The site on this membrane protein from Mycobacterium haemophilum posed a problem of mixed chemistry. Its strands and a neighbouring helix presented tyrosine, methionine and leucine side chains among acidic and basic ones, so a binder had to cover greasy surface while accommodating charges of both signs.

Target sequence: MNWTTVAGSLATCVMTIAATPAAPLPSAHAKNGDTHVTGEGLEQTLDCNDSTLMVDGTANIVTAKGTCWAVTLMGSSNTVIADTVINDITVYGWDQTVFFHNGEPFIKDRGRELGMVNRLQRVPG

The starting design was a 65-residue minibinder: ELFEFLKKNYKLYIFYEKRDDEDETIVIFAAKEDEKGNLYGPIFKFSRKNGKDTLEGTAIFLKKQ

This is the structural model for those sequences.
């Protein structure tokens, strides 16, 4: 019911709903609000501070220090280098990169379902 | 009206995400196919978090399937 207003406006097409049960374990980690980086060609270093890091746009590069509760990318050619990600990494679009050093996030590559290529990897360090 | 325009002119791919009861998102990729079979078009993200609604959009290009 929560999305009736939004979904009602957009629900009359043939819908392919790719609802993946993302049931991450309940976490003792704090969850704060959102951290937004929206733009074109931005380069930022920030402290995620237990937030959901949202990167929207094109060719942005974000270095996220501390702990991100989640990371969400929407667009193309964005790069996130994160220290720690707790809950999930969710990516819409193509040519996007998320490297993370710590955490066990659930990986949702929604671009791959449409044949798009993203690189979402744990890396040493 | 926007929805009917999109449905008529694009192929729609719709994703639903729910992280918890106060964190829900619907993402719509409205795609056109070029003459080589590549898909591109805007992505719209409709989020409801802690009772607050937001709308975000961007353009993407998918290389050949």

Every structure and binding outcome described here was computed, and none was measured. Each variant was made from the best design so far, called the working design, and compared with it.

## Variant 1: positions 15 and 25

Changing binder Phe15 to Trp and Thr25 to Lys gave a design that was superior by the score. On the binder's first strand, Phe15 had rested against target Tyr92, Arg110 and Leu114. Trp kept those contacts and added a hydrogen bond to target Glu113, which an indole NH can donate and a phenyl ring cannot. Position 25, on the second strand, had no persistent contact before or after.

The pose shifted, and salt bridges from binder Asp20 and Asp23 to target Lys31, and from binder Lys49 to target Asp34, were lost. The new hydrogen bond was a plausible source of the gain, though the substitutions were not separated. Both were carried forward.

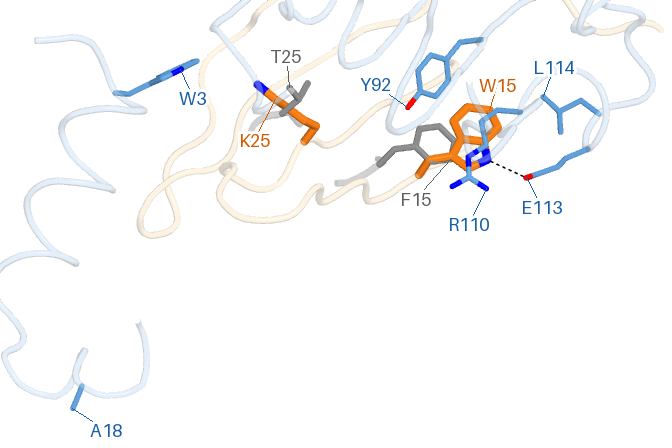
Phe15 to Trp and Thr25 to Lys, with old side chains in gray, new ones in orange, and target residues including Tyr92, Arg110, Glu113 and Leu114 in blue. Here and below, any dashes link polar atoms that lie close in one sampled model; the description keeps to bonds found in a majority of the models.

## Variant 2: position 15

Binder Trp15 to Lys was far inferior by the score, and the binder could not be placed reliably. Lysine might in principle have paired with target Glu113, but it probably could not replace a broad ring lying against target Tyr92, Arg110 and Leu114.

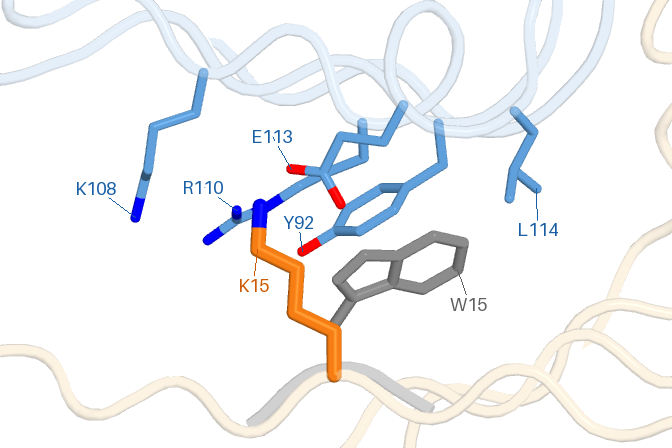
Trp15 to Lys, overlaid on the earlier pose with target Tyr92, Arg110, Glu113 and Leu114.

## Variant 3: positions 15 and 58

With binder Trp15 to Tyr and Thr58 to Lys, the result was far inferior by the score. No dependable pose emerged. Tyrosine stayed aromatic but differed from Trp in shape and donor position, while Thr58, on the fourth strand, had only grazed target Asp56. Either substitution could have been responsible.

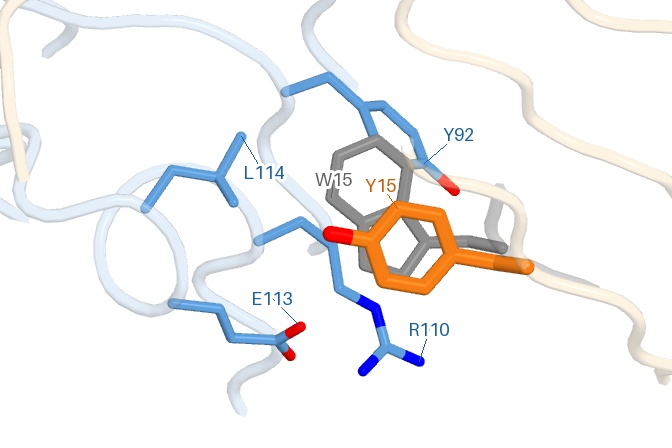
Trp15 to Tyr, placed on the earlier pose with target Tyr92, Arg110, Glu113 and Leu114.

## Variant 4: positions 49 and 57

Binder Lys49 to Val together with Gly57 to Glu proved far inferior by the score, leaving the binding mode uncertain. Lys49, on the third strand, had just brushed target Trp3, and Gly57, on the fourth, had lightly touched target Asp56 and Met74. Glutamate there may have brought unwelcome bulk and charge near that aspartate, but such faint contacts explained little.

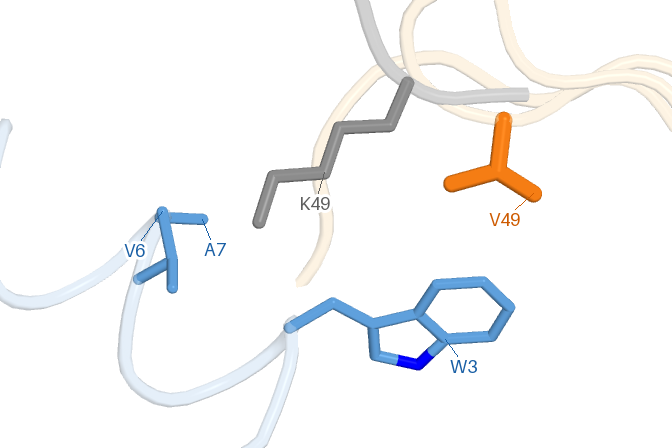
Lys49 to Val, overlaid on the earlier pose with target Trp3, Val6 and Ala7.

## Variant 5: position 22

The single substitution of binder Glu22 to Leu was far inferior by the score and yielded no trustworthy pose. This loop glutamate had formed a salt bridge with target Lys31, while also lying near the like charge of target Asp34. A purely hydrophobic side chain may have suited those polar surroundings poorly.

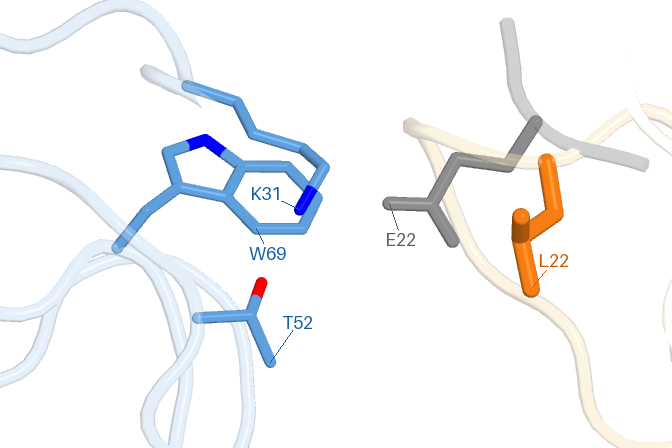
Glu22 to Leu, set on the earlier pose with target Lys31, Thr52 and Trp69.

## Variant 6: positions 15 and 54

Substituting binder Trp15 to Arg and Thr54 to Leu left the design far inferior by the score, without a settled pose. Arginine gave up the indole and would have put a positive charge near target Arg110. Thr54, on the fourth strand, had scarcely reached target Trp3, so position 15 was the likelier cause.

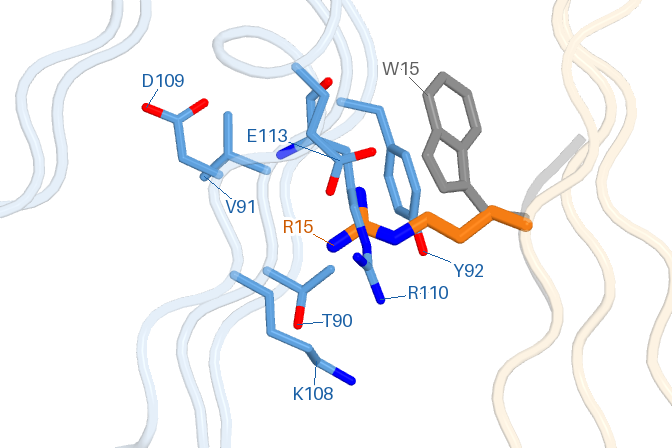
Trp15 to Arg, overlaid on the earlier pose with target Tyr92, Lys108, Arg110 and Glu113.

## Variant 7: positions 19 and 49

Binder Arg19 to Lys was paired with Lys49 to Ile, and the pair was far inferior by the score. Arg19, on the first strand, had hydrogen bonded to target Thr72 and formed a salt bridge with target Asp88, whereas Lys49 had hardly touched the target. Lysine's shorter reach may have mattered, but without a reliable pose or separate tests the cause stayed open.

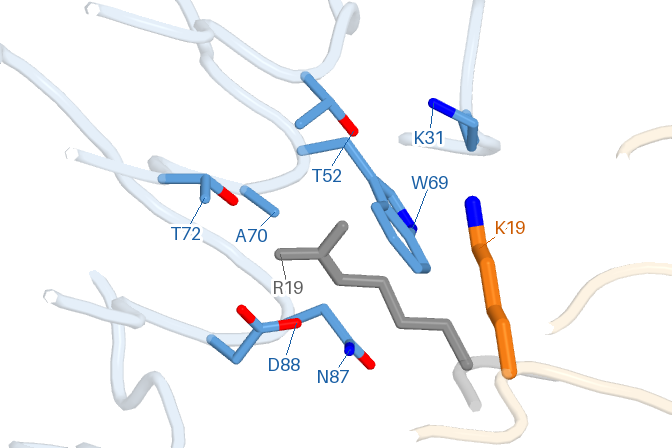
Arg19 to Lys, placed on the earlier pose with target Trp69, Thr72 and Asp88.

## Variant 8: positions 22 and 45

Binder Glu22 to Tyr with Lys45 to Arg came out about level by the score. Tyr22 exchanged the salt bridge to target Lys31 for a hydrogen bond to target Asp34 and contact with target Met54. On the third strand, Arg45 kept the lysine's contact with target Met74 and added a salt bridge to target Asp56.

As the pose moved, binder Arg19 switched its hydrogen bond from target Thr72 to Thr52, and binder Glu56 came near the like charge of target Asp56. Gains and losses may have cancelled, and neither substitution was kept.

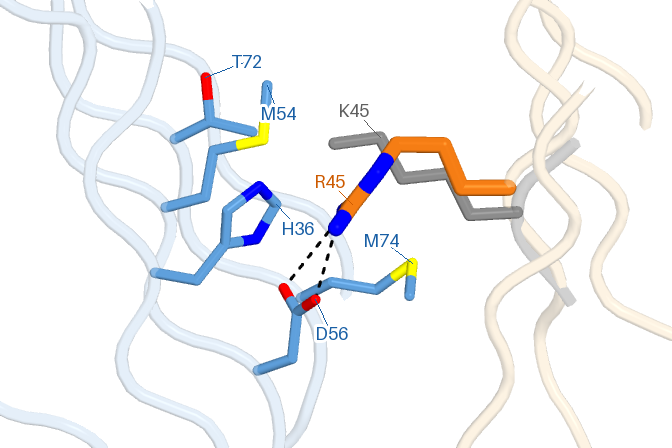
Lys45 to Arg, with the old binder overlaid on the new pose beside target Met54, Asp56 and Met74.

## Variant 9: positions 22 and 62

Binder Glu22 to Asp and Leu62 to Lys together were superior by the score. The shorter Asp22 made no lasting contact, giving up the bridge to target Lys31 but also leaving the vicinity of target Asp34. In another loop, Leu62 had lain against target Trp94 and made a backbone hydrogen bond to it, whereas Lys62 paired with target Glu40.

The pose shifted, restoring the bridges from binder Asp20 and Asp23 to target Lys31 and from binder Lys45 to target Asp56. Better charge pairing across the interface probably helped. Both substitutions entered the working design.

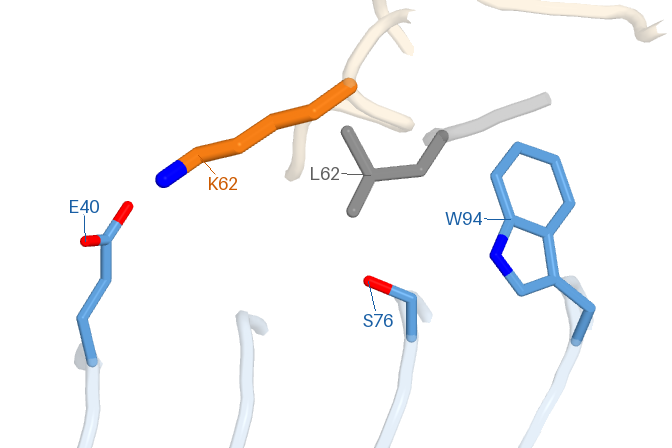
Leu62 to Lys, with target Glu40, Ser76 and Trp94.

## Variant 10: positions 45 and 56

The combination of binder Lys45 to Phe and Glu56 to Arg was far inferior by the score, and its placement was unreliable. Phenylalanine could not keep the salt bridge to target Asp56. Arginine might have relieved repulsion from target Asp34, but it also replaced a fourth-strand side chain that had rested on target His36 and Met54. Either loss may have outweighed that relief.

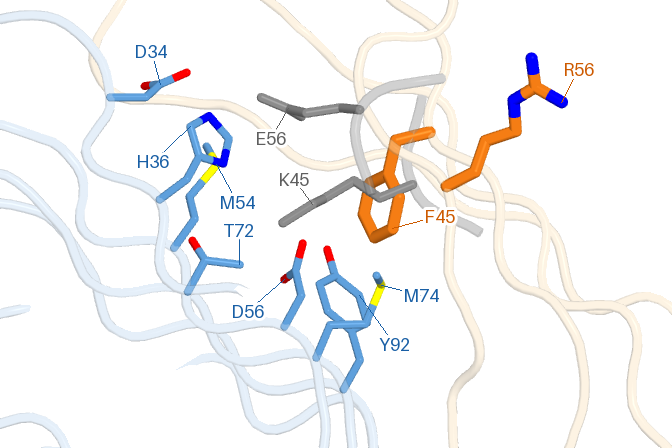
Glu56 to Arg and Lys45 to Phe, overlaid on the earlier pose with target Asp34, His36, Met54, Asp56 and Met74.

## Variant 11: position 15

Binder Trp15 to Leu made the design far inferior by the score, with no convincing pose. Leucine offered less surface to target Tyr92, Arg110 and Leu114 and no donor for target Glu113, suggesting that hydrophobicity alone was insufficient here.

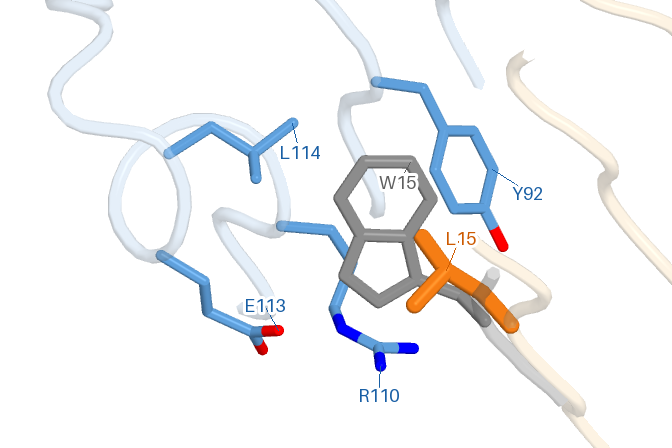
Trp15 to Leu, with target Tyr92, Arg110, Glu113 and Leu114.

## Variant 12: positions 15 and 19

A variant carrying binder Trp15 to Phe and Arg19 to Lys was far inferior by the score. Phe15 still met target Tyr92 and Arg110 but lost target Leu114 and the hydrogen bond to Glu113. Lys19 retained the links to target Thr72 and Asp88, touched target Lys31 and made a backbone hydrogen bond to target Trp69.

In the shifted pose, binder Asp20 lost its bridge to target Lys31, and binder Glu56 left target Met54. Since lysine preserved much of the arginine's role, the contacts pointed more toward position 15, without proving it.

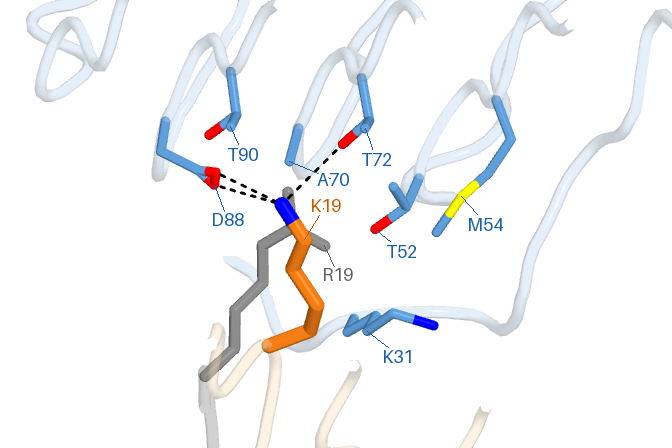
Arg19 to Lys, with target Lys31, Thr72 and Asp88.

## Variant 13: positions 23 and 39

Binder Asp23 to Asn plus Leu39 to Phe was inferior by the score. Neutral Asn23, on the second strand, lost the salt bridge to target Lys31. Phe39, on the third, contacted target Leu114 as leucine had, so its larger ring found no new partner. Binder Glu56 also came away from target His36 and Met54, and these losses together may explain the decline.

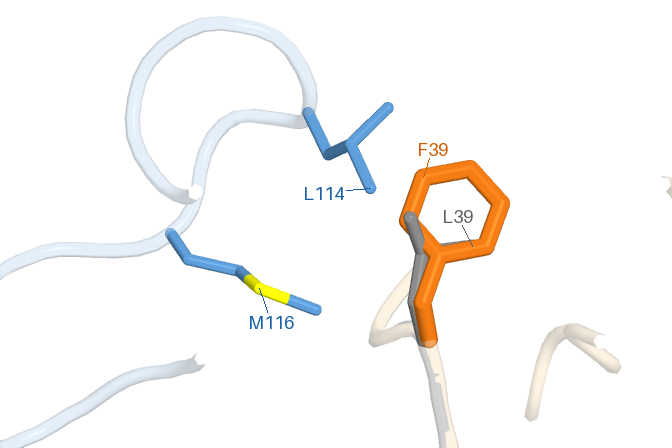
Leu39 to Phe, with the old binder overlaid on the new pose beside target Leu114 and Met116.

## Variant 14: positions 17 and 19

After binder Glu17 to Gln and Arg19 to Lys, the design was far inferior by the score and had no well-defined pose. Glu17, on the first strand, had leaned on and hydrogen bonded to target Tyr92 while bridging target Lys108 and Arg110. Glutamine could not supply that charge, a plausible cost, although Lys19 had also appeared in other poor variants.

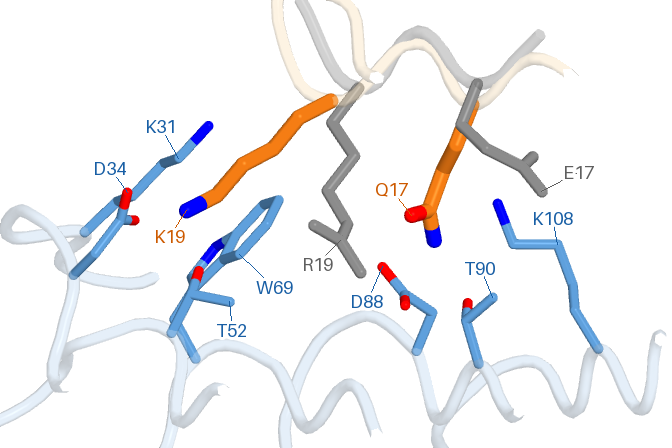
Arg19 to Lys and Glu17 to Gln, set on the earlier pose with target Trp69, Asp88 and Lys108.

## Variant 15: position 43

Binder Ile43 to Pro was far inferior by the score, and no credible complex was predicted. Isoleucine had covered target Met74 and Tyr92 from the third strand. Proline lacks a backbone NH and restricts the chain, so it probably disturbed the strand as well as the packing.

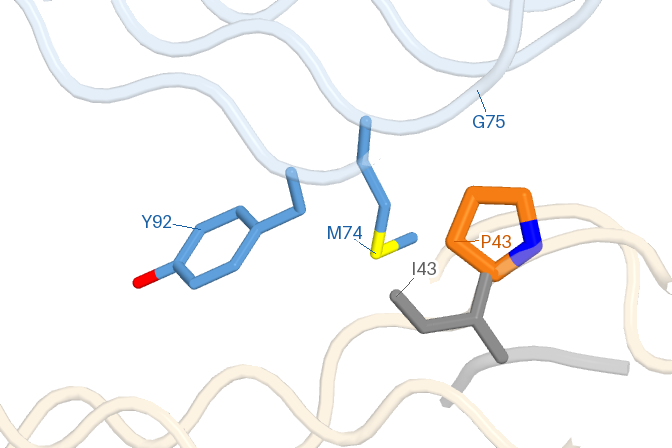
Ile43 to Pro, overlaid on the earlier pose with target Met74, Gly75 and Tyr92.

## Variant 16: position 20

Changing binder Asp20 to Phe left the design essentially unchanged by the score. This first-strand position lost its bridge to target Lys31, and the ring only skimmed target Trp69. Binder Asp23 also let go of that lysine, but binder Asp22 took over the pairing, which may have compensated. The substitution was not retained.

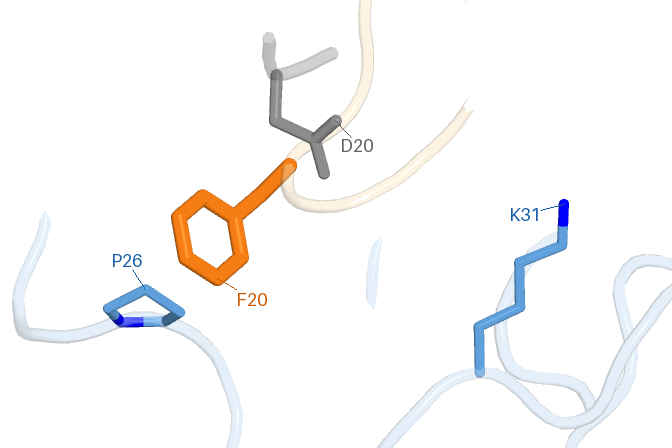
Asp20 to Phe, with target Pro26 and Lys31.

## Variant 17: position 45

Made alone, binder Lys45 to Arg was superior by the score and joined the working design. Both side chains formed a salt bridge with target Asp56 and lay against target Met74, so the contacts did not explain the gain. The flat guanidinium group may have made the same interactions with better geometry. Its neutral showing in variant 8 had come alongside Tyr22 and in an earlier background.

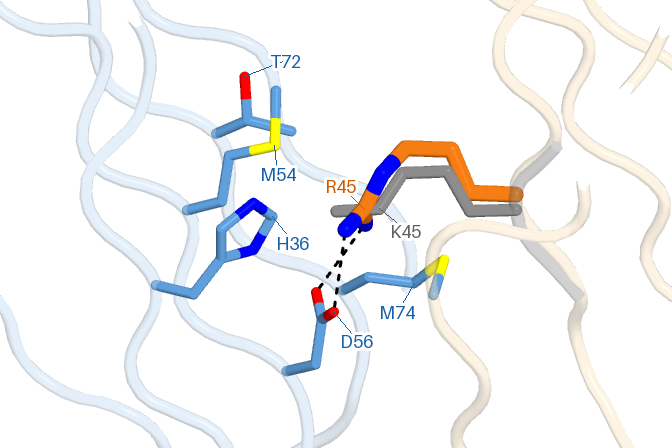
Lys45 to Arg, with target Met54, Asp56 and Met74.

## Variant 18: positions 17 and 45

Binder Glu17 to Phe with Arg45 to Pro turned out far inferior by the score, and the pose was unresolved. The pair removed the charges that had engaged target Lys108, Arg110 and Asp56, and put proline into a strand. Any of these changes could have been costly.

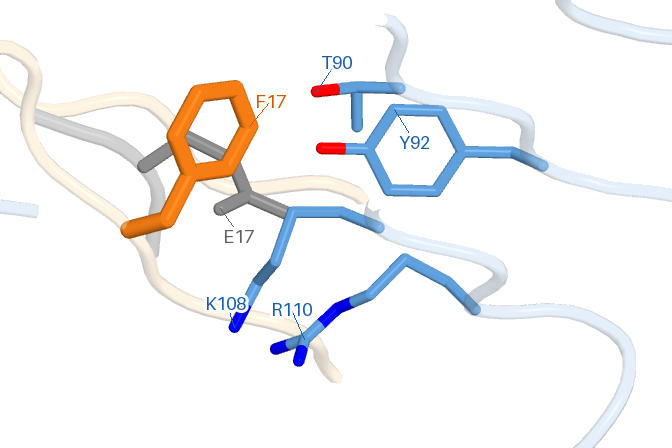
Glu17 to Phe, with target Thr90, Tyr92, Lys108 and Arg110.

## Variant 19: positions 29 and 56

Binder Phe29 to Leu and Glu56 to Ile produced a design far inferior by the score. On the second strand, Phe29 had sat against target Leu114, whereas leucine only brushed target Leu114 and Met116. Ile56 removed the like charge near target Asp34 but lost contact with target His36 and Met54.

The pose also moved, breaking the bridges from binder Asp20 and Asp23 to target Lys31 and parting binder Phe61 from target Trp94. The damage therefore seemed spread across the interface.

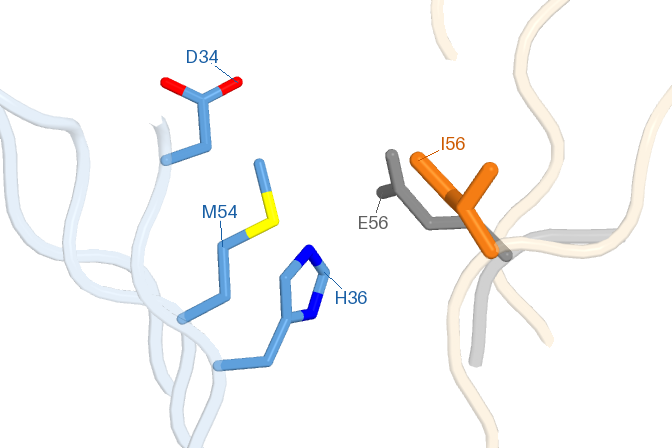
Glu56 to Ile, with target Asp34, His36 and Met54.

## The resulting design

The best design overall was variant 17, which was far superior to the start by the score and had a confidently predicted interface. It carried Phe15 to Trp, Glu22 to Asp, Thr25 to Lys, Lys45 to Arg and Leu62 to Lys.

Final sequence: ELFEFLKKNYKLYIWYEKRDDDDEKIVIFAAKEDEKGNLYGPIFRFSRKNGKDTLEGTAIFKKKQ

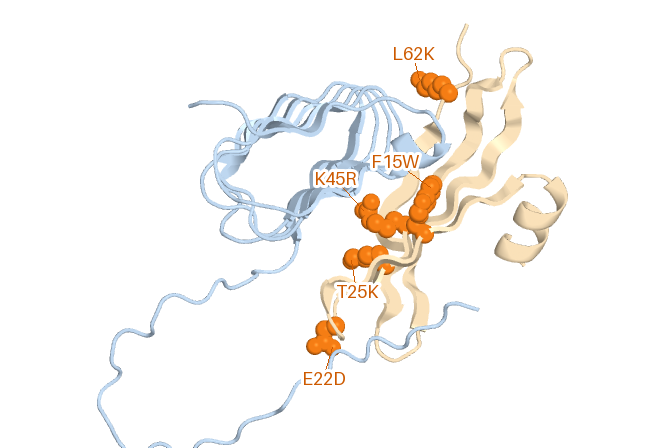
The whole final complex, with the target in pale blue, the binder in pale orange and side chains that differ from the start as orange spheres.

## What the predictions favored

The predictions favored tryptophan at binder position 15, where it covered target Tyr92, Arg110 and Leu114 and donated a hydrogen bond to Glu113. Every variant that replaced it fared far worse. Binder Tyr13, Val27, Phe29, Leu39, Ile43 and Phe61 supplied further aromatic and aliphatic cover over target Met74, Tyr92, Trp94 and Leu114, though several were never varied.

Around that patch, the favored designs matched charges: binder Glu17 with target Lys108 and Arg110, binder Arg19 with target Asp88, and binder Arg45 with target Asp56. Arg45 was the only gain isolated by a single substitution. Acidic residues among binder positions 20, 22 and 23 served target Lys31, with some freedom over which made the bridge.

The predictions argued against leucine at binder position 22, proline in the contacting strands, and variants that stripped the charge from binder position 17 or 45. Even removing an apparent repulsion called for caution, since both paired variants that replaced binder Glu56 were far inferior by the score.